# Editing a minibinder against an HTH cro/C1-type domain-containing protein

The target is an HTH cro/C1-type domain-containing protein from Bacteria candidate phyla.

Target sequence: MNNNYIGENIKIYRERQNLTQQQLADKIGKTWEMISRYERGVSSPLNQLESLAKALNTTPSDLLNDITDGSIKMNFSRVPLFTTIPNNFVFNKSNTYLFYNAPDWVLSVDPEAFALDMVVIDGSKGIMYVSPNSEINLNDMVLIREDNGLKIESVKTFKGINILGKLLAQEMRY

Starting binder sequence: MSRYRYDYFGRSPNGSSDARYIVDIEIDNGDVTATVTVDGEEWEVTSASASPNSITLRIRRPR

Structure prediction before any mutation:
């Protein structure tokens, strides 16, 4: 069906680098129209393969590699689970006997990450993953303590000192 | 029946860098079905299985 795997690889690696076609073109001394032609398979990128690979932080081999098969293995690891607010708002593994099977990336972000049942916040279904140790940036959402409860706030609108951690993700079950 | 959606970075299918995966999974009486997007492209799921602590999918890039 589609035999333009080199052009498709160029697009994939460009998008991973958050580059527009114009930005990639600038890096290799071409026009955005030429990048578009490479990606659509209208023009061959082979004469530019080395420069494309360098600009895309990859290798010519990777761009030539038509990998059609792969696998995903998603291992789950236990994180502390809170279905109630622990004493003094201390969310660590010594303050709960409950655990939740979370995808490995949660612990890769923060080995002290925890899971919070959304029932504790607003009564809804779902699990929230929170990182107490992550750097907090302007566009993040954070878990805060408000009196004897918990609240989710945008960093843009909240400048308080009661931040318990950064919201990493929510998981919905149906 | 259980349904999950994950949005994460993992190792690319060609092995050299990260790829963004969006994985939707449905488990019904032990039968696993899934859809997989790798860097915005939907890939075919050629097999799917689950155990209590893992999910394993085999995927194939459409031609």
């Amino acid at each position: 069906m589609n035999n333009n795997y080199i052009g498709e690889n160029i697009k994939i690696y460009r998008e991973r680098q958050n580059l527009t076609q114009q930005q990639l073109a600038d890096k290799i001394g071409k026009t955005w129209e030429m990048i578009s032609r490479y990606e659509r398979g209208v023009s061959s990128p082979l004469n530019q393969l080395e420069s494309l690979a360098k600009a895309l932080n990859t290798t010519p081999s990777d761009l030539l590699n038509d990998i059609t098969d792969g696998s995903i293995k998603m291992n789950f690891s236990r994180v502390p689970l809170f279905t109630t607010i622990p004493n003094n708002f201390v969310f660590n593994k010594s303050n709960t006997y409950l655990f939740y099977n979370a995808p490995d990336w949660v612990l890769s972000v923060d080995p002290e990450a925890f899971a919070l049942d959304m029932v504790v916040i607003d009564g809804s279904k779902g699990i929230m993953y929170v990182s107490p140790n992550s750097e907090i940036n302007l566009n993040d959402m954070v878990l805060i303590r408000e009196d004897n409860g918990l609240k989710i706030e945008s960093v843009k609108t909240f400048k308080g000192i009661n931040i318990l951690g950064k919201l990493l993700a929510q998981e919905m079950r149906y | 029946m259980s349904r999950y959606r994950y949005d994460y970075f993992g190792r690319s299918p060609n092995g050299s860098s990260d790829a963004r995966y969006i994985v939707d999974i449905e488990i019904d009486n032990g039968d696993v079905t899934a859809t997989v997007t790798v860097d915005g492209e939907e890939w075919e799921v050629t097999s799917a299985s689950a155990s209590p602590n893992s999910i394993t999918l085999r995927i194939r890039r459409p031609r």

However plausible they seem, all structures and binding effects described here are computed predictions, not measurements.

## The binder's strands and adjoining loops

The first candidate carries Y8F, in the binder's first strand, and S16G, in a loop. Per the model, these edits probably leave recognition of the target unchanged. Neither the starting design nor the candidate can be placed reliably on the target, so there are no contacts to compare. The starting design remains the parent sequence, the best design so far, on which each candidate is built.

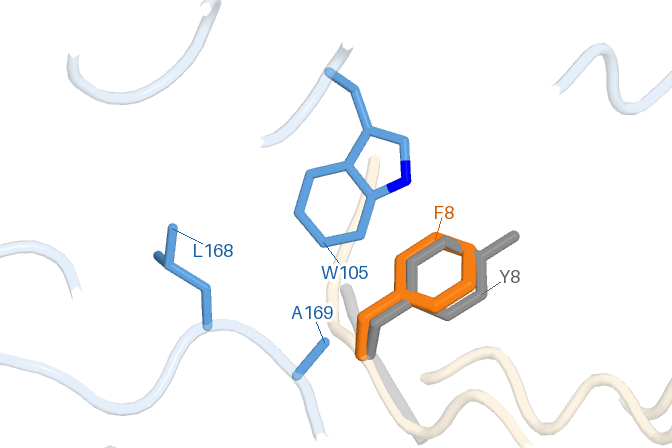
Y8F near target W105, L168 and A169, with the old side chain in gray, the new one in orange and target residues in blue. Only one of the repeated predictions is pictured each time, with dashes for its possible hydrogen bonds; the description keeps to bonds found in a majority of the models.

Against the parent sequence, the pairing of N53S in a loop with S54W in the fifth strand likely ties on binding. Even with a large aromatic side chain added, the binder finds no dependable position on the target, and both edits are dropped.

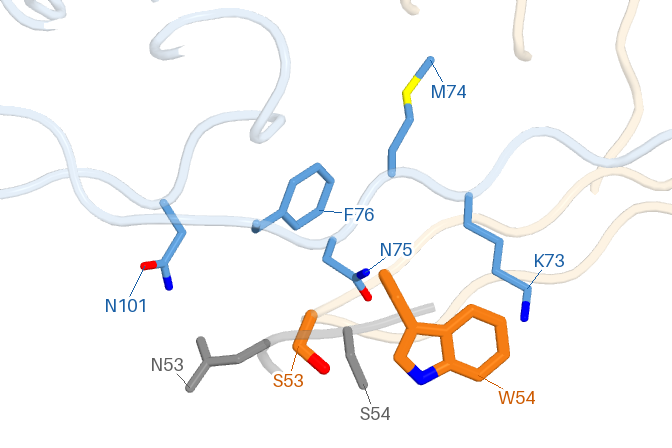
N53S and S54W with target K73, M74, N75 and F76.

G10D, in the loop after the first strand, and V38I, in the third strand, are together expected to improve binding. A well-defined complex now emerges. Binder D10 forms a salt bridge with target K166, although it also lies near the like-charged target D140, while binder I38 makes no lasting contact. The salt bridge may help, as may a stiffer loop without glycine, but the two edits are not tested separately. Both enter the parent sequence.

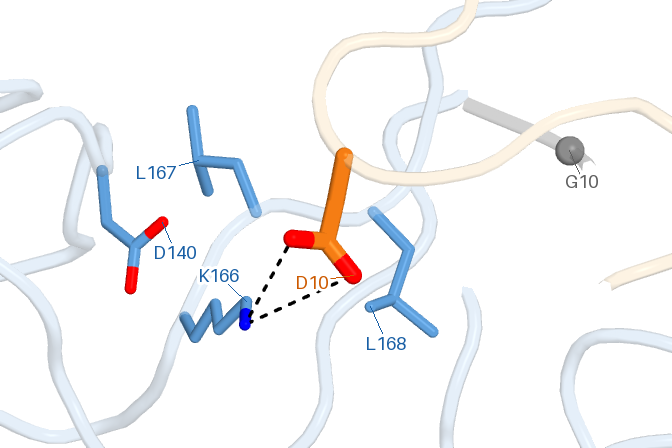
G10D with target D140, K166, L167 and L168.

Following Y6N in the first strand and W43R in a loop, the target is predicted to be bound far worse than by the parent sequence. Binder Y6 normally lies against target M74, F76, P103 and E171, and binder W43 against target T68. With both aromatic residues replaced by polar ones, the defined complex disappears, plausibly because too little nonpolar surface is buried. The candidate is discarded.

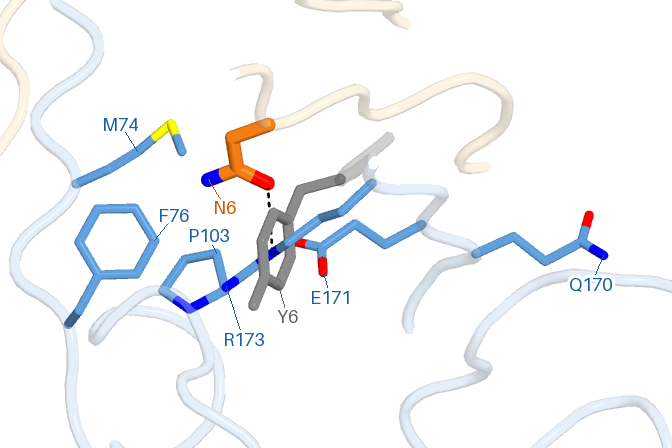
Y6N with target M74, F76, P103 and E171.

## The target's C-terminal strand and the binder's periphery

Next comes a binder carrying R3K and D7L, both in the first strand, which matches the parent sequence in predicted binding. Binder K3, like the arginine, rests against target Y174 and shares a backbone hydrogen bond with it. Binder L7 keeps the backbone bond to target Q170 and adds contact with M172, while binder F9 loses touch with target M128. Such strand pairing uses main-chain atoms, which may explain why these side chains can be exchanged. Neither edit is kept.

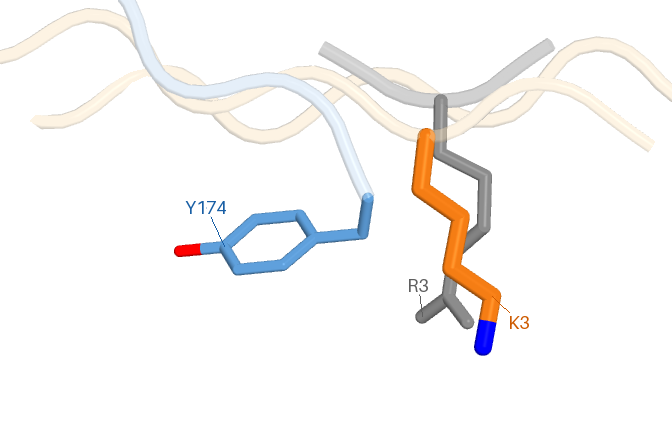
R3K beside target Y174.

Y6N returns with the loop edit D18E, and per the model the pair probably impairs recognition of the target severely. The binder again has no reliable placement. Binder D18 only grazes target R16, and glutamate preserves its charge, so suspicion falls on the edit shared with the earlier Y6N candidate. Asparagine seems too small and polar to cover target M74, F76 and P103. The parent sequence stands.

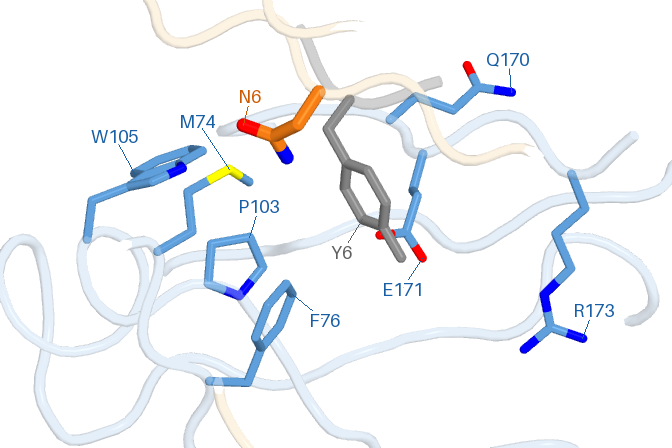
Y6N with target M74, F76, P103 and W105.

Against the parent sequence, a candidate with S17R in a loop and D24N in the second strand likely ties on binding. Binder position 17 has no persistent contact as either residue, and position 24 gives up only a faint touch on target Y174. Binder N53 gains contact with target F76 without evident benefit. The edited sites appear too peripheral for these charge changes to matter, and both are set aside.

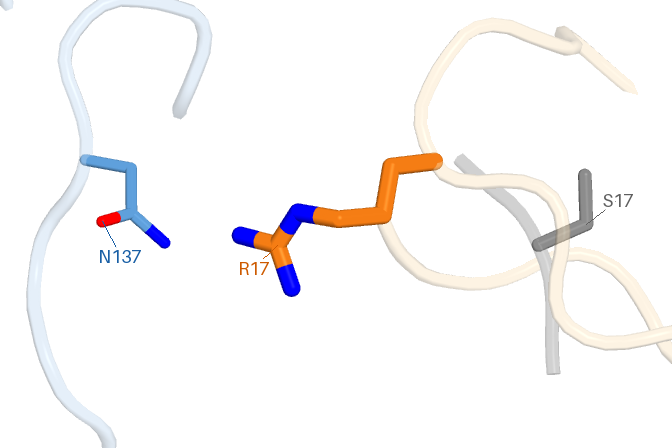
S17R with target N137.

D7F and Y8N, neighbors in the first strand, are expected to weaken binding. In the parent sequence, binder D7 pairs with the backbone of target Q170, and binder Y8 leans on target W105 and A169. The candidate cannot be positioned with any certainty. Losing the ring from this nonpolar patch is a reasonable explanation, though D7F may also contribute. Neither edit is retained.

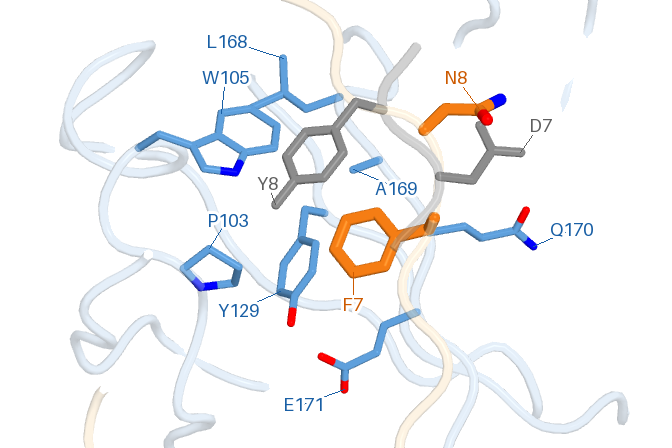
D7F and Y8N with target W105, A169, Q170 and E171.

## The patch around target W105 and the strand at G70 to F76

Following Y8F and the third-strand edit T35D, the model predicts that the target will be bound better than by the parent sequence. Binder F8 keeps the contacts with target W105 and A169 and also reaches M74, whereas binder position 35 stays clear of the interface. A ring without a hydroxyl may suit these nonpolar surroundings better, although T35D could act indirectly. Y8F made no visible difference in the first candidate, so its value may depend on an established complex. The gain comes despite binder D10 losing its salt bridge to target K166. Both edits are carried forward.

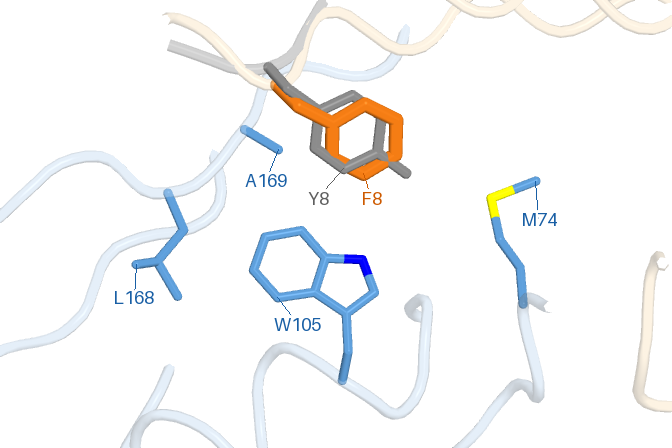
Y8F with target M74, W105, L168 and A169.

A binder carrying D10E in the loop and R58Q in the fifth strand equals the parent sequence in modelled binding. Binder position 10 trades a glancing contact with target N139 for one with W105, and position 58 still only brushes target G70 and S71. The binder shifts, bringing its Y6 onto target F76 but taking its F9 off target M128 and its P13 off target I72. These changes may offset one another, and the edits are not adopted.

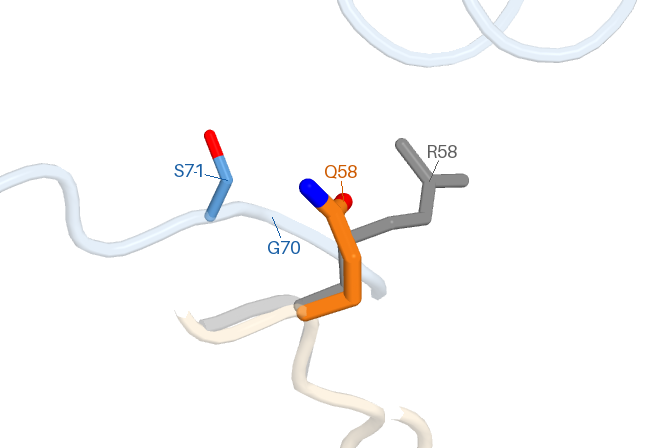
R58Q with target G70 and S71.

Per the model, F8E combined with the loop edit N53L probably impairs recognition of the target greatly. Binder F8 had covered target M74, W105 and A169, and binder N53 had shared a backbone hydrogen bond with target F76. The candidate has no well-defined bound position. Burying a carboxylate among nonpolar groups is costly, which fits the earlier result with Y8N, but the effect of N53L cannot be separated out. The candidate is rejected.

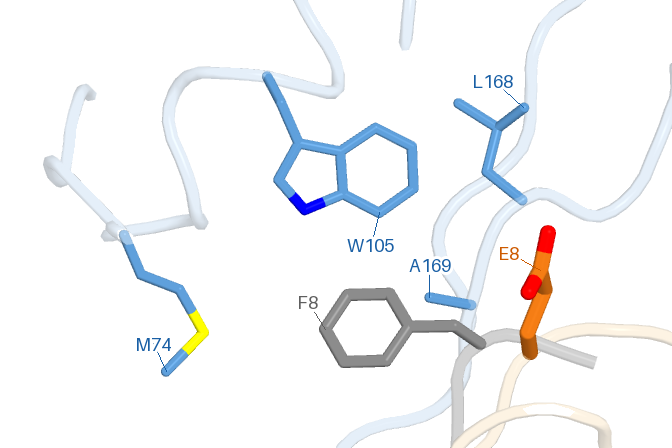
F8E with target M74, W105, L168 and A169.

Against the parent sequence, I59F in the fifth strand together with R61I in the following loop likely ties on binding. Binder F59 preserves the backbone bond to target G70 and the contact with I72, and extends to S71. At binder position 61, a salt bridge with target D69 gives way to contact with target I12 and T68, including a backbone bond to T68. The new contacts appear only to compensate for those lost, and the parent sequence is unchanged.

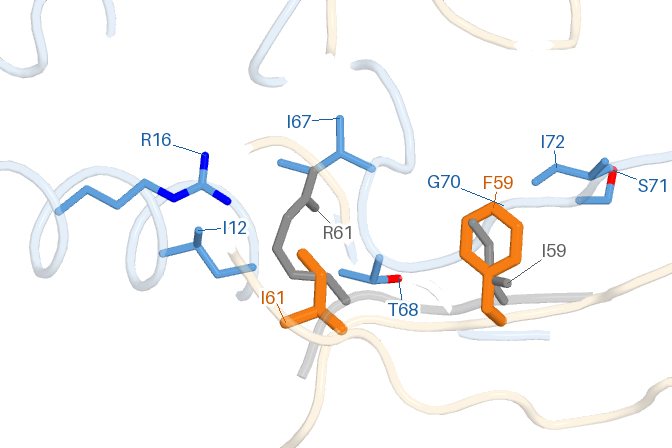
I59F and R61I with target I12, T68, G70, S71 and I72.

P13I in a loop and V23L in the second strand are expected to improve binding by a large margin. Binder V23 hardly reaches target I72, but the longer leucine settles against both I72 and M74. Binder I13 has no consistent contact here, giving up the proline's contact with target I72 and its backbone hydrogen bond to W105. Elsewhere, binder Y6 gains target F76, binder N53 bonds to the backbone of that residue, and binder F9 pairs with the backbone of target L168. Fuller hydrophobic packing and a loop freed from proline could each contribute. Both edits join the parent sequence.

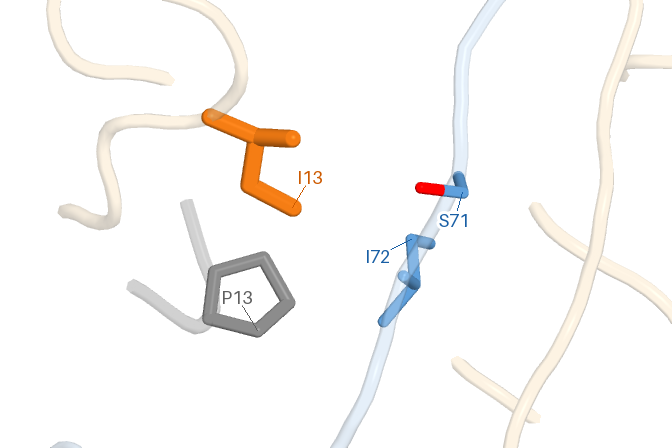
P13I with target S71 and I72.

## The loop near target D140 and the strand preceding it

Following the loop edits D10N and S17D, the target is predicted to be bound better than by the parent sequence. Binder D10, no longer paired with target K166, sits close to the negatively charged target D140. Neutral N10 only skims target W105, D140 and L168, and binder position 17 remains out of contact. Relief of charge repulsion is a plausible cause, though it is not isolated from S17D. The gain comes even as binder L23 and I55 lose contact with target M74. Both edits are kept.

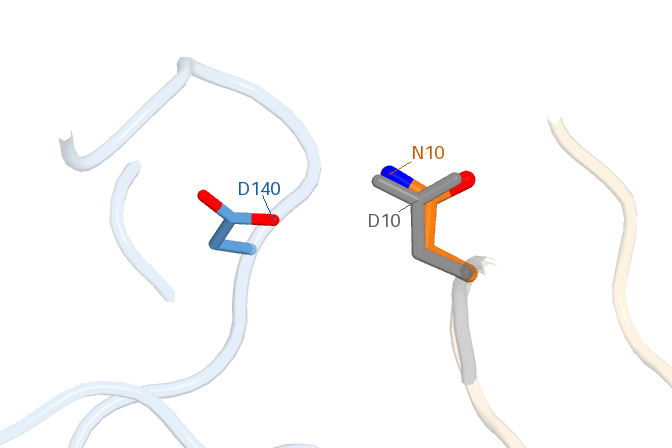
D10N beside target D140.

A binder carrying R5E and D7F in the first strand falls far short of the parent sequence in predicted binding. The backbone bonds from these positions to target M172 and Q170 survive, and binder E5 even adds a hydrogen bond to target Y174, so the contacts do not explain the loss. Since position 7 accepted leucine earlier, the charge reversal at position 5 or the bulky ring at 7 could be responsible. Both edits are discarded.

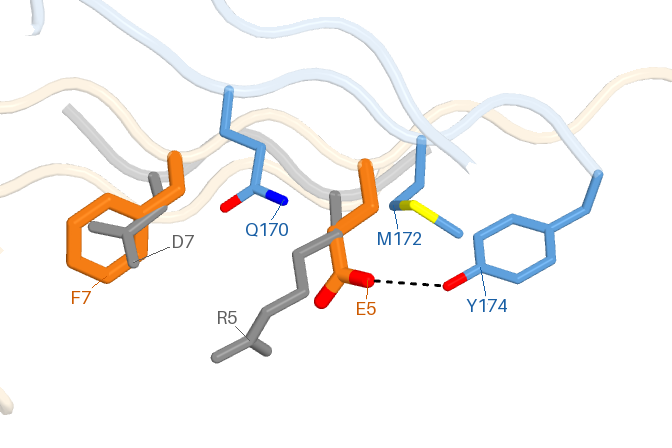
R5E and D7F with target Q170, M172 and Y174.

Per the model, F8V and F9Y, where the first strand meets the loop, probably impair recognition of the target severely. Binder V8 still touches target W105 and A169 but no longer reaches M74 or P103. Binder Y9 retains target L167, L168 and A169 but loses M128, and binder Y6 comes away from target F76. Valine seems too small to fill the site, and the added hydroxyl at position 9 may compound the loss. Neither edit is carried forward.

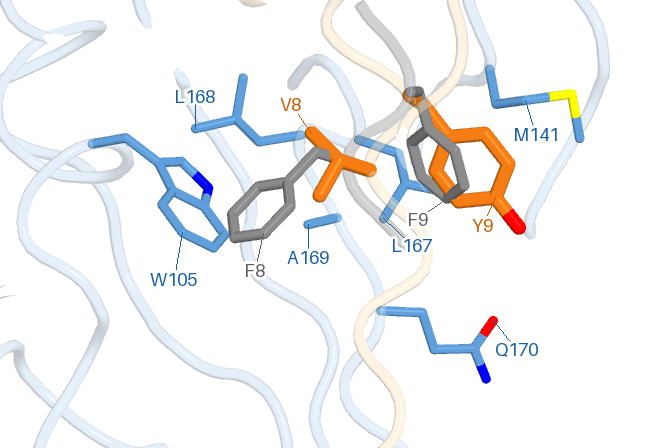
F8V and F9Y with target W105, L167, L168 and A169.

## What the target asks of a binder

The best design is the candidate that introduced D10N and S17D. It differs from the start by Y8F, G10N, P13I, S17D, V23L, T35D and V38I, and is predicted to bind far better, through a confidently modelled interface.

Final binder sequence: MSRYRYDFFNRSINGSDDARYILDIEIDNGDVTADVTIDGEEWEVTSASASPNSITLRIRRPR

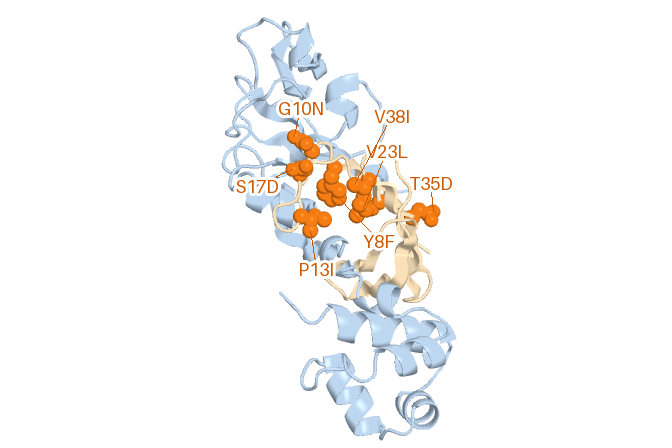
The whole final complex, with the target in pale blue, the binder in pale orange and side chains that differ from the start as orange spheres.

The predictions favor a binder that pairs with the target's backbone along two edges. Binder R3, R5, D7 and F9 bond to target Y174, M172, Q170 and L168, while binder N53, I55 and L57 bond to target F76, M74 and I72.

Aromatic side chains appear to anchor this arrangement: binder Y6 on target M74, F76 and P103, binder F8 on target M74, P103 and W105, and binder F9 on target M128 and L167 to A169. Target I72 is best served by hydrophobic partners, supplied in the final complex by binder I13, Y21, L23 and I59. A neutral residue is favored at binder position 10, beside target D140. Salt bridges from binder E44 to target R16 and from binder R63 to target D62 complete the interface, though no edit tests them.

The predictions argue against small, polar or charged replacements at binder positions 6 and 8, and against combining R5E with D7F. Because every candidate changes a pair of residues, these preferences remain inferences, best supported for the aromatic rings at positions 6 and 8.